# Mutating a nanobody against a KEOPS Pcc1-like subunit

The target is a Pcc1-like subunit of the KEOPS complex from Methanomicrobiales, and the binder is a 126-residue nanobody.

Target sequence: MSLISGKITTYHRNAECVAKAIASDNLKSMQTNSKGNTVITEIKGNKLRSIIASVDDYLMNLSISEDVCSYISEK

Starting nanobody: DVQLVESGGGLVQAGGSLRVSCAASGRLSSNYVMGWFRQAPGKEREFVAAILLGIDVTYYADSVKGRFTISRDSAKNTVYLQMNSLKPEDTAVYYCAAFPGGREAPLYDSEDDYYWGQGTQVTVSS

In silico complex, binder last:
Amino acid sequence: MSLISGKITTYHRNAECVAKAIASDNLKSMQTNSKGNTVITEIKGNKLRSIIASVDDYLMNLSISEDVCSYISEK
Amino acid sequence: DVQLVESGGGLVQAGGSLRVSCAASGRLSSNYVMGWFRQAPGKEREFVAAILLGIDVTYYADSVKGRFTISRDSAKNTVYLQMNSLKPEDTAVYYCAAFPGGREAPLYDSEDDYYWGQGTQVTVSS
Repeated sequence: MSLISGKITTYHRNAECVAKAIASDNLKSMQTNSKGNTVITEIKGNKLRSIIASVDDYLMNLSISEDVCSYISEK
Repeated sequence: DVQLVESGGGLVQAGGSLRVSCAASGRLSSNYVMGWFRQAPGKEREFVAAILLGIDVTYYADSVKGRFTISRDSAKNTVYLQMNSLKPEDTAVYYCAAFPGGREAPLYDSEDDYYWGQGTQVTVSS
């Protein structure tokens, strides 16, 4: 079987803001949702290293989204 | 250099459970992925499951998703694979591997760049 699933779970003070911000940058293979203080993103693909590289790009974008959402929340 | 040591393999009846462990010696940065591949006789080695050492990111082959759970001990360089609802098709040598995460994917999965354990046999009898 060649299909592989990745799951990223991260914690944020304003998870809803972060999930909304990151969703516009996500690849079509990614699905992002929030619940409570948690952001969960799932990705599917058939090549492990491609998924890992996509997850790395997602994590960089997530850091940016967290910064934006932290600024908004602090006001 | 990093050395990986697997343990916990064995013989189990179909429907049973096993937990395999992989301990890493040496330095692995938090951007490394550790995980499991398996190889049955006459078949190519296939990916099973992996976890990123720094944050909660897990990867599973569809064939094991829902039955296998990968985890790590945050105090140790140790990764666990809890294998439940085992089937005869899960019979294989299970290899621990470690490699950098966050890399551009090569044109092929170059296993020469991975750290590999020696493997542990898992046998599931019908």

Numbering runs sequentially along each chain, not by an antibody scheme. The target's site comprises a strand (I4 to T9), the adjoining L3, and a helical surface (L48, R49, I51, I52, V55, D56, L59). The nanobody's CDR2 and neighboring framework pair with the strand, while CDR2 and CDR3 side chains meet the helix.

All structures here are computed, so every effect on binding is a prediction, not a measurement. Each round mutates the baseline, the best nanobody so far.

Round 1. V33Y replaces a CDR1 valine that grazes target I52. In silico, the variant's affinity falls far below the baseline's. No reliable pose emerges, perhaps because the ring lacks room in these surroundings. The baseline stands.

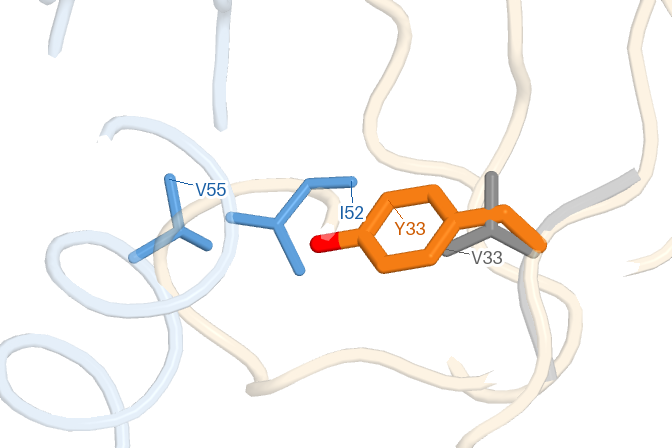
V33Y overlaid on the earlier pose near target I52 and V55, with the old side chain gray, the new one orange and target residues blue. Dashes in these pictures mark polar contacts in a single prediction; the text counts only contacts that most of the models share.

Round 2. P106A replaces a CDR3 proline in slight contact with target R49. Judged against the baseline, the predicted hold is firmer. The alanine only brushes target R49 and A53, but binder R103 and Y108 gain backbone hydrogen bonds to target D56 and R49, respectively. Removing proline's constraint probably lets the loop settle. P106A joins the baseline.

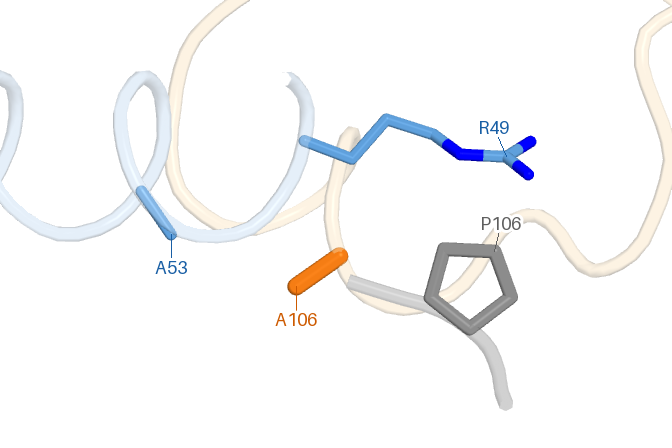
P106A near target R49 and A53, with the old binder overlaid on the new pose.

Round 3. A105F enlarges a CDR3 residue resting against target R49 and I52. In the model, it appears to leave binding about the same. The ring finds no new partners, while binder R103 loses its bond to target D56 and binder Y59 leaves target G6. Bulk seems to buy little here, and the mutation is dropped.

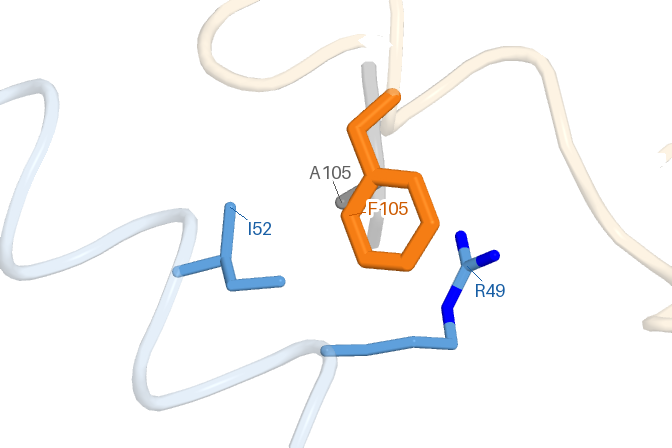
A105F beside target R49 and I52.

Round 4. T58E changes a CDR2 residue whose backbone hydrogen-bonds to that of target K7. For this variant, the modeled interface binds worse. The bond survives, but binder D56 no longer rests against target T9. Glutamate may unsettle the strand pairing, so threonine stays.

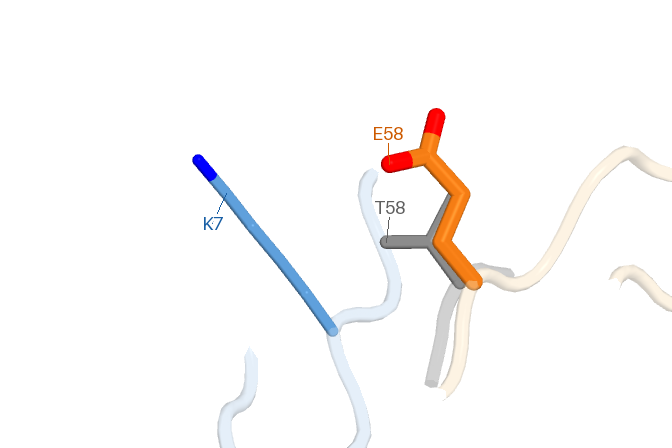
T58E beside target K7.

Round 5. I55F swaps a CDR2 isoleucine lying against target L59. The mutant looks like an improvement in predicted binding. Phenylalanine keeps that partner, and binder Y114 regains a hydrogen bond to target R49. The broader ring plausibly covers the greasy leucine better. I55F is carried forward.

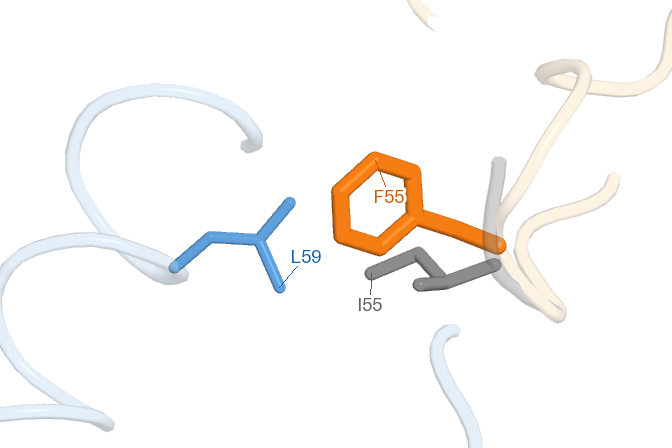
I55F beside target L59.

Round 6. V57Y+P100M changes a CDR2 valine nestled against target I8 and V55, and a CDR3 proline with no lasting target contact. The substitutions sharply reduce predicted affinity. The complex cannot be modeled with confidence. Tyrosine may crowd the space between strand and helix, though P100M could also be responsible. Neither is kept.

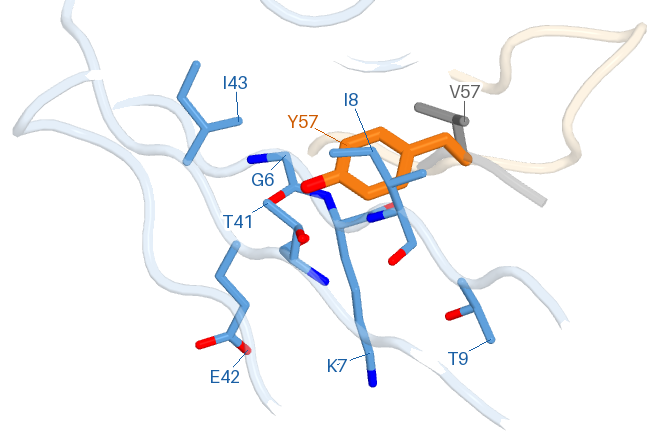
V57Y overlaid on the earlier pose, near target G6 to T9 and T41 to I43.

Round 7. Y59L shrinks a CDR2 tyrosine spanning target L48, I51, I52 and V55. In silico, affinity is on par with the baseline. Leucine retains only target I51, and binder D56 and T58 lose their backbone bonds to the strand. However, binder V33 and L52 close in on target I52, and L52 also meets target V55. The changes seem to cancel, and the baseline stands.

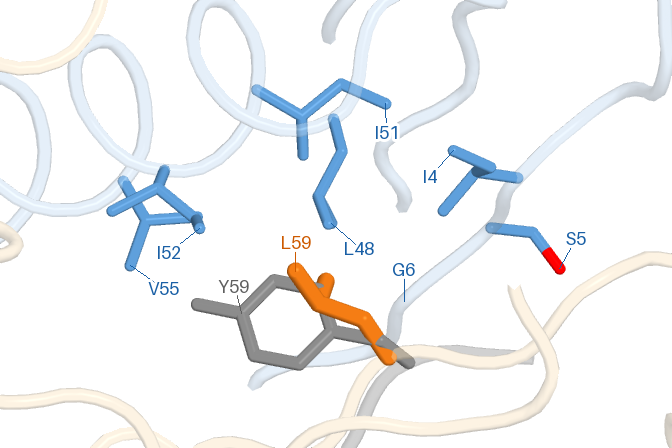
Y59L among target I4 to G6, L48, I51, I52 and V55.

Round 8. L52S+E111D alters a CDR2 leucine that skims target L59 and a CDR3 glutamate with no regular partner on the target. The predicted hold is far looser than the baseline's. No trustworthy pose results. The leucine might support CDR2's shape, but the two effects cannot be separated. Both mutations are discarded.

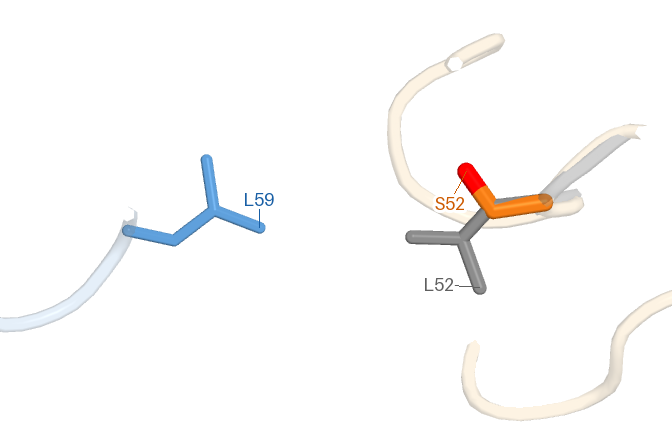
L52S overlaid on the earlier pose near target L59.

Round 9. V33Y+Y59L combines two earlier mutations, replacing the valine that grazes target I52 and the tyrosine spread across the helix. Modeled together, they appear to enhance binding. Binder Y33 now presses against target I52, binder L59 holds target I51, and framework F37 reaches target L48. Binder K65 and Y114 lose their hydrogen bonds to target S5 and R49. Neither mutation helped alone, so the smaller leucine probably makes room for the new ring, although round 1 used an earlier baseline. Both are carried forward.

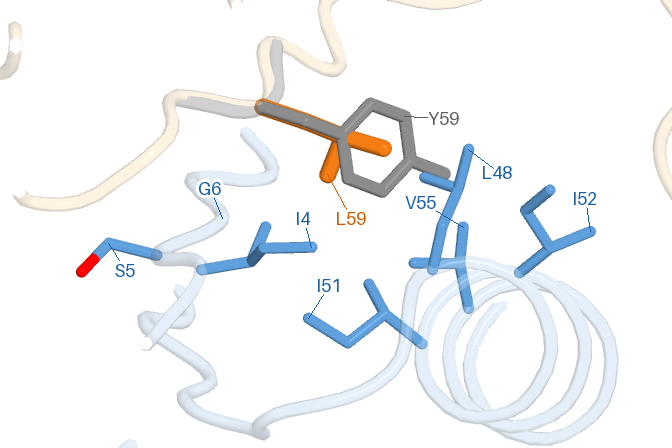
Y59L shown with target I4 to G6, L48, I51, I52 and V55.

Round 10. L52P+D56Y changes the leucine skimming target L59 and a CDR2 aspartate that lies against target T9, bonded backbone to backbone. This variant's interface is predicted to bind worse. Binder Y56 preserves the T9 contacts, while P52 has no consistent contact with the target. Proline may distort CDR2, but neither mutation is tested alone. The baseline stands.

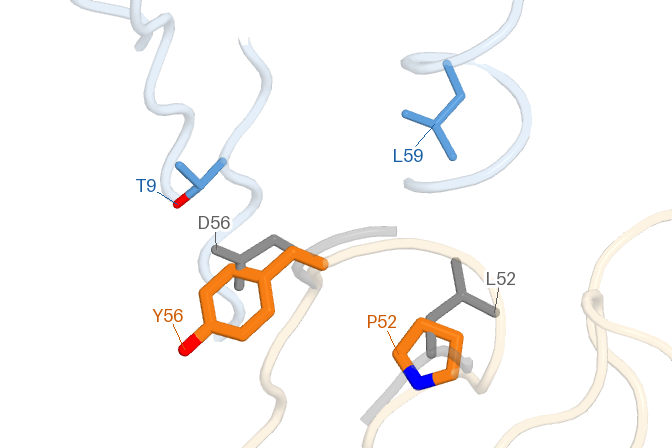
D56Y and L52P near target T9 and L59.

Round 11. Y33R+D56K replaces the ring on target I52 and the aspartate paired with target T9. In the model, the mutant looks like a large step backward. Binder R33 forms a salt bridge with target D56, and binder L52 reaches target V55, but K56 only brushes target K7, I8 and T9. These gains apparently cannot offset the lost ring contact and backbone bond. Neither mutation is kept.

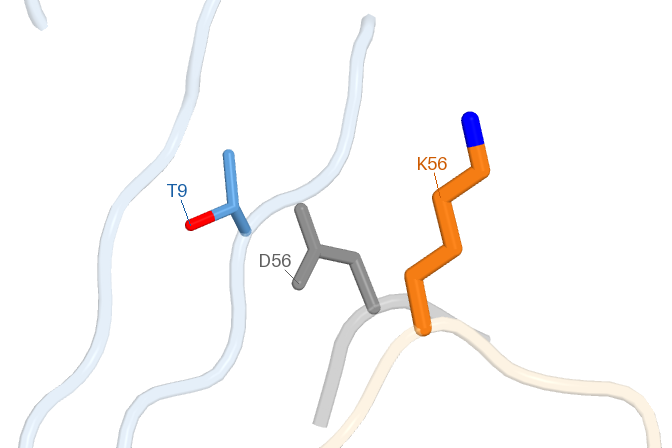
D56K beside target T9.

Round 12. Y33I changes only the tyrosine resting on target I52. The substitution reduces predicted affinity. Isoleucine touches the same residue, so the contacts alone do not explain the drop. With leucine at binder position 59, a broad ring may fill the space better. Tyrosine stays.

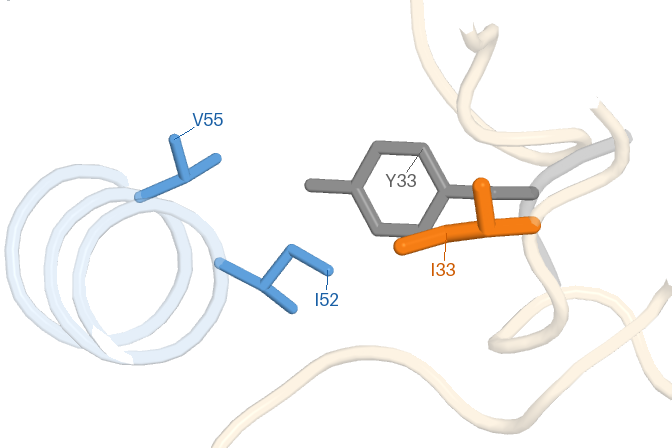
Y33I near target I52 and V55.

Round 13. Y108S trims a CDR3 residue with a backbone hydrogen bond to target R49. In silico, affinity roughly matches the baseline's. Serine keeps the bond, binder R103 gains a backbone bond to target D56, and binder A106 settles against target I52 and A53. The ring seems dispensable, but the baseline is unchanged.

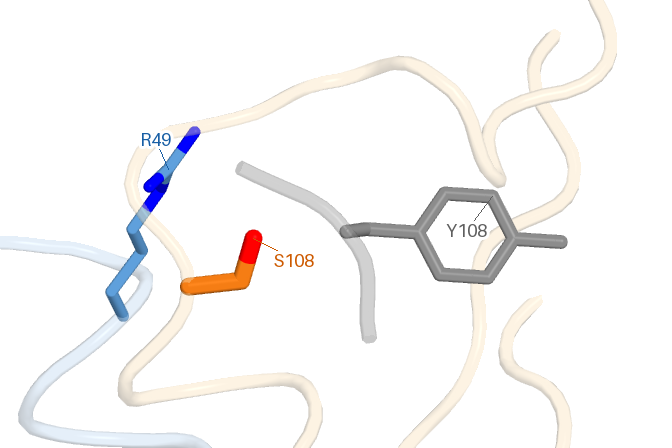
Y108S beside target R49, with the old binder overlaid on the new pose.

Round 14. T58R revisits the threonine paired with target K7. The predicted hold is neither firmer nor looser than the baseline's. The backbone bond persists, as it did with glutamate. Side chains evidently still matter, since glutamate was costly where arginine is tolerated, but the contacts do not establish why. Threonine stays.

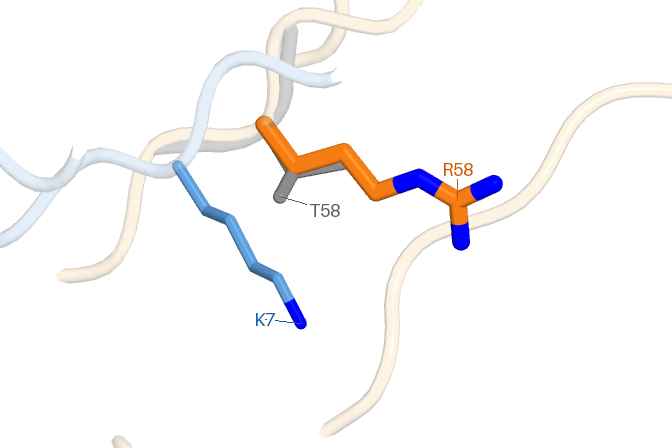
T58R beside target K7.

Round 15. L59R+G102N changes the leucine on target I51 and a CDR3 glycine lightly touching target I52 and D56. In the model, the pair appears to impair binding severely. The binder has no dependable placement. Burying arginine among hydrophobic residues is likely costly, and asparagine could also crowd the helix. Both are dropped.

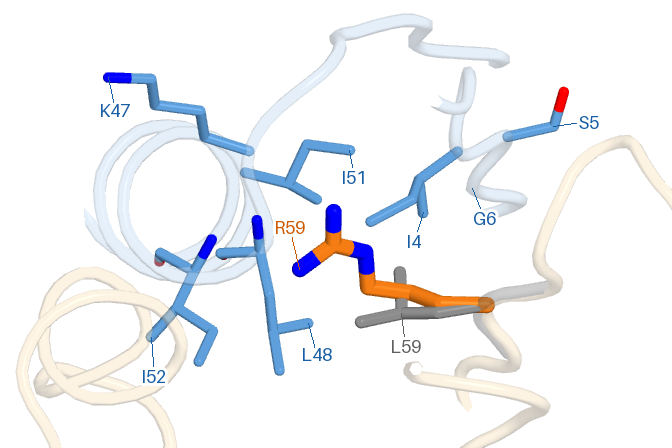
L59R overlaid on the earlier pose near target I4 to G6, K47, L48, I51 and I52.

Round 16. A105E replaces an alanine that now only grazes target R49 and I52. The modeled interface binds essentially no differently. Glutamate lies against both and adds a salt bridge and a backbone hydrogen bond to R49. The cost of stripping water from the charges may cancel the gain. Alanine stays.

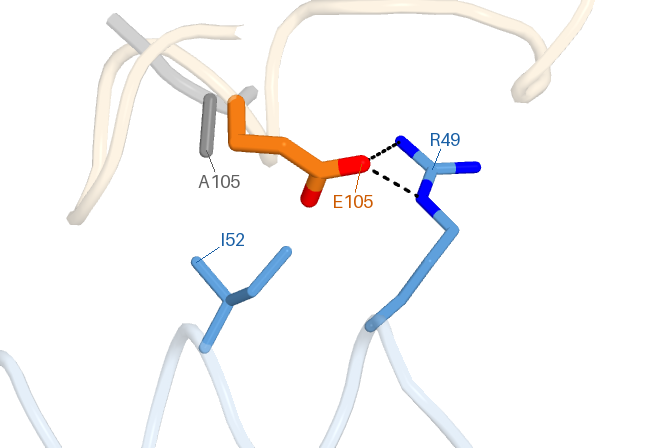
A105E beside target R49 and I52.

Round 17. Y114D replaces a CDR3 tyrosine now in faint contact with target R49. For predicted binding, the mutant looks like a wash. Aspartate makes no lasting target contact, while binder R103 gains a salt bridge with target D57. This position seems peripheral, and the baseline stands.

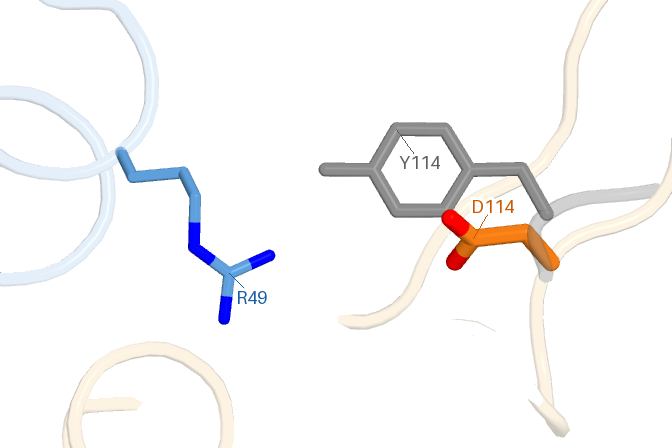
Y114D near target R49.

Round 18. V57T+D109Y changes the valine against target I8 and V55, and a CDR3 aspartate now just touching target R49. The substitutions greatly reduce predicted affinity. No credible pose is found. Threonine would put a hydroxyl in a hydrophobic spot, and tyrosine removes a negative charge near R49, so either could be responsible. Neither is kept.

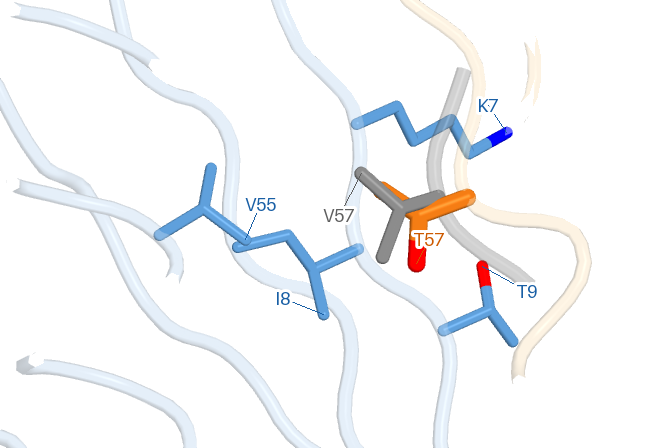
V57T overlaid on the earlier pose near target K7, I8, T9 and V55.

The best design is the round 9 nanobody, carrying V33Y+I55F+Y59L+P106A. It is predicted to bind far better than the starting one, with a confidently modeled interface.

Final nanobody: DVQLVESGGGLVQAGGSLRVSCAASGRLSSNYYMGWFRQAPGKEREFVAAILLGFDVTLYADSVKGRFTISRDSAKNTVYLQMNSLKPEDTAVYYCAAFPGGREAALYDSEDDYYWGQGTQVTVSS

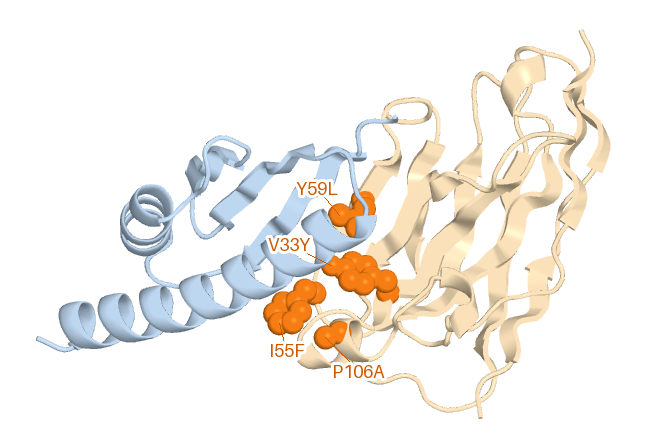
The whole final complex, with the target pale blue, the binder pale orange and the mutated side chains as orange spheres.

Against this target, the predictions favor backbone pairing along the strand and hydrophobic cover over the helix. Binder D56, T58, Y60 and D62 pair with target T9, K7, S5 and L3, respectively. Binder F37, F47 and F99 gather around target L48, and V57 sits against target I8 and V55. The models prefer an aromatic ring at binder position 55, over target L59, and another at position 33, over target I52, when leucine occupies binder position 59. In CDR3, alanine is favored over proline at 106, while positions 105, 108 and 114 tolerate the changes tried.

The predictions argue against glutamate at binder position 58 and against tyrosines at both 33 and 59. They also suggest leaving binder L52 and V57 alone and keeping positive charge out of positions 33 and 59, though that evidence comes from double mutants. No variant that adds a salt bridge improves predicted binding, so the fit of hydrophobic side chains appears to matter more.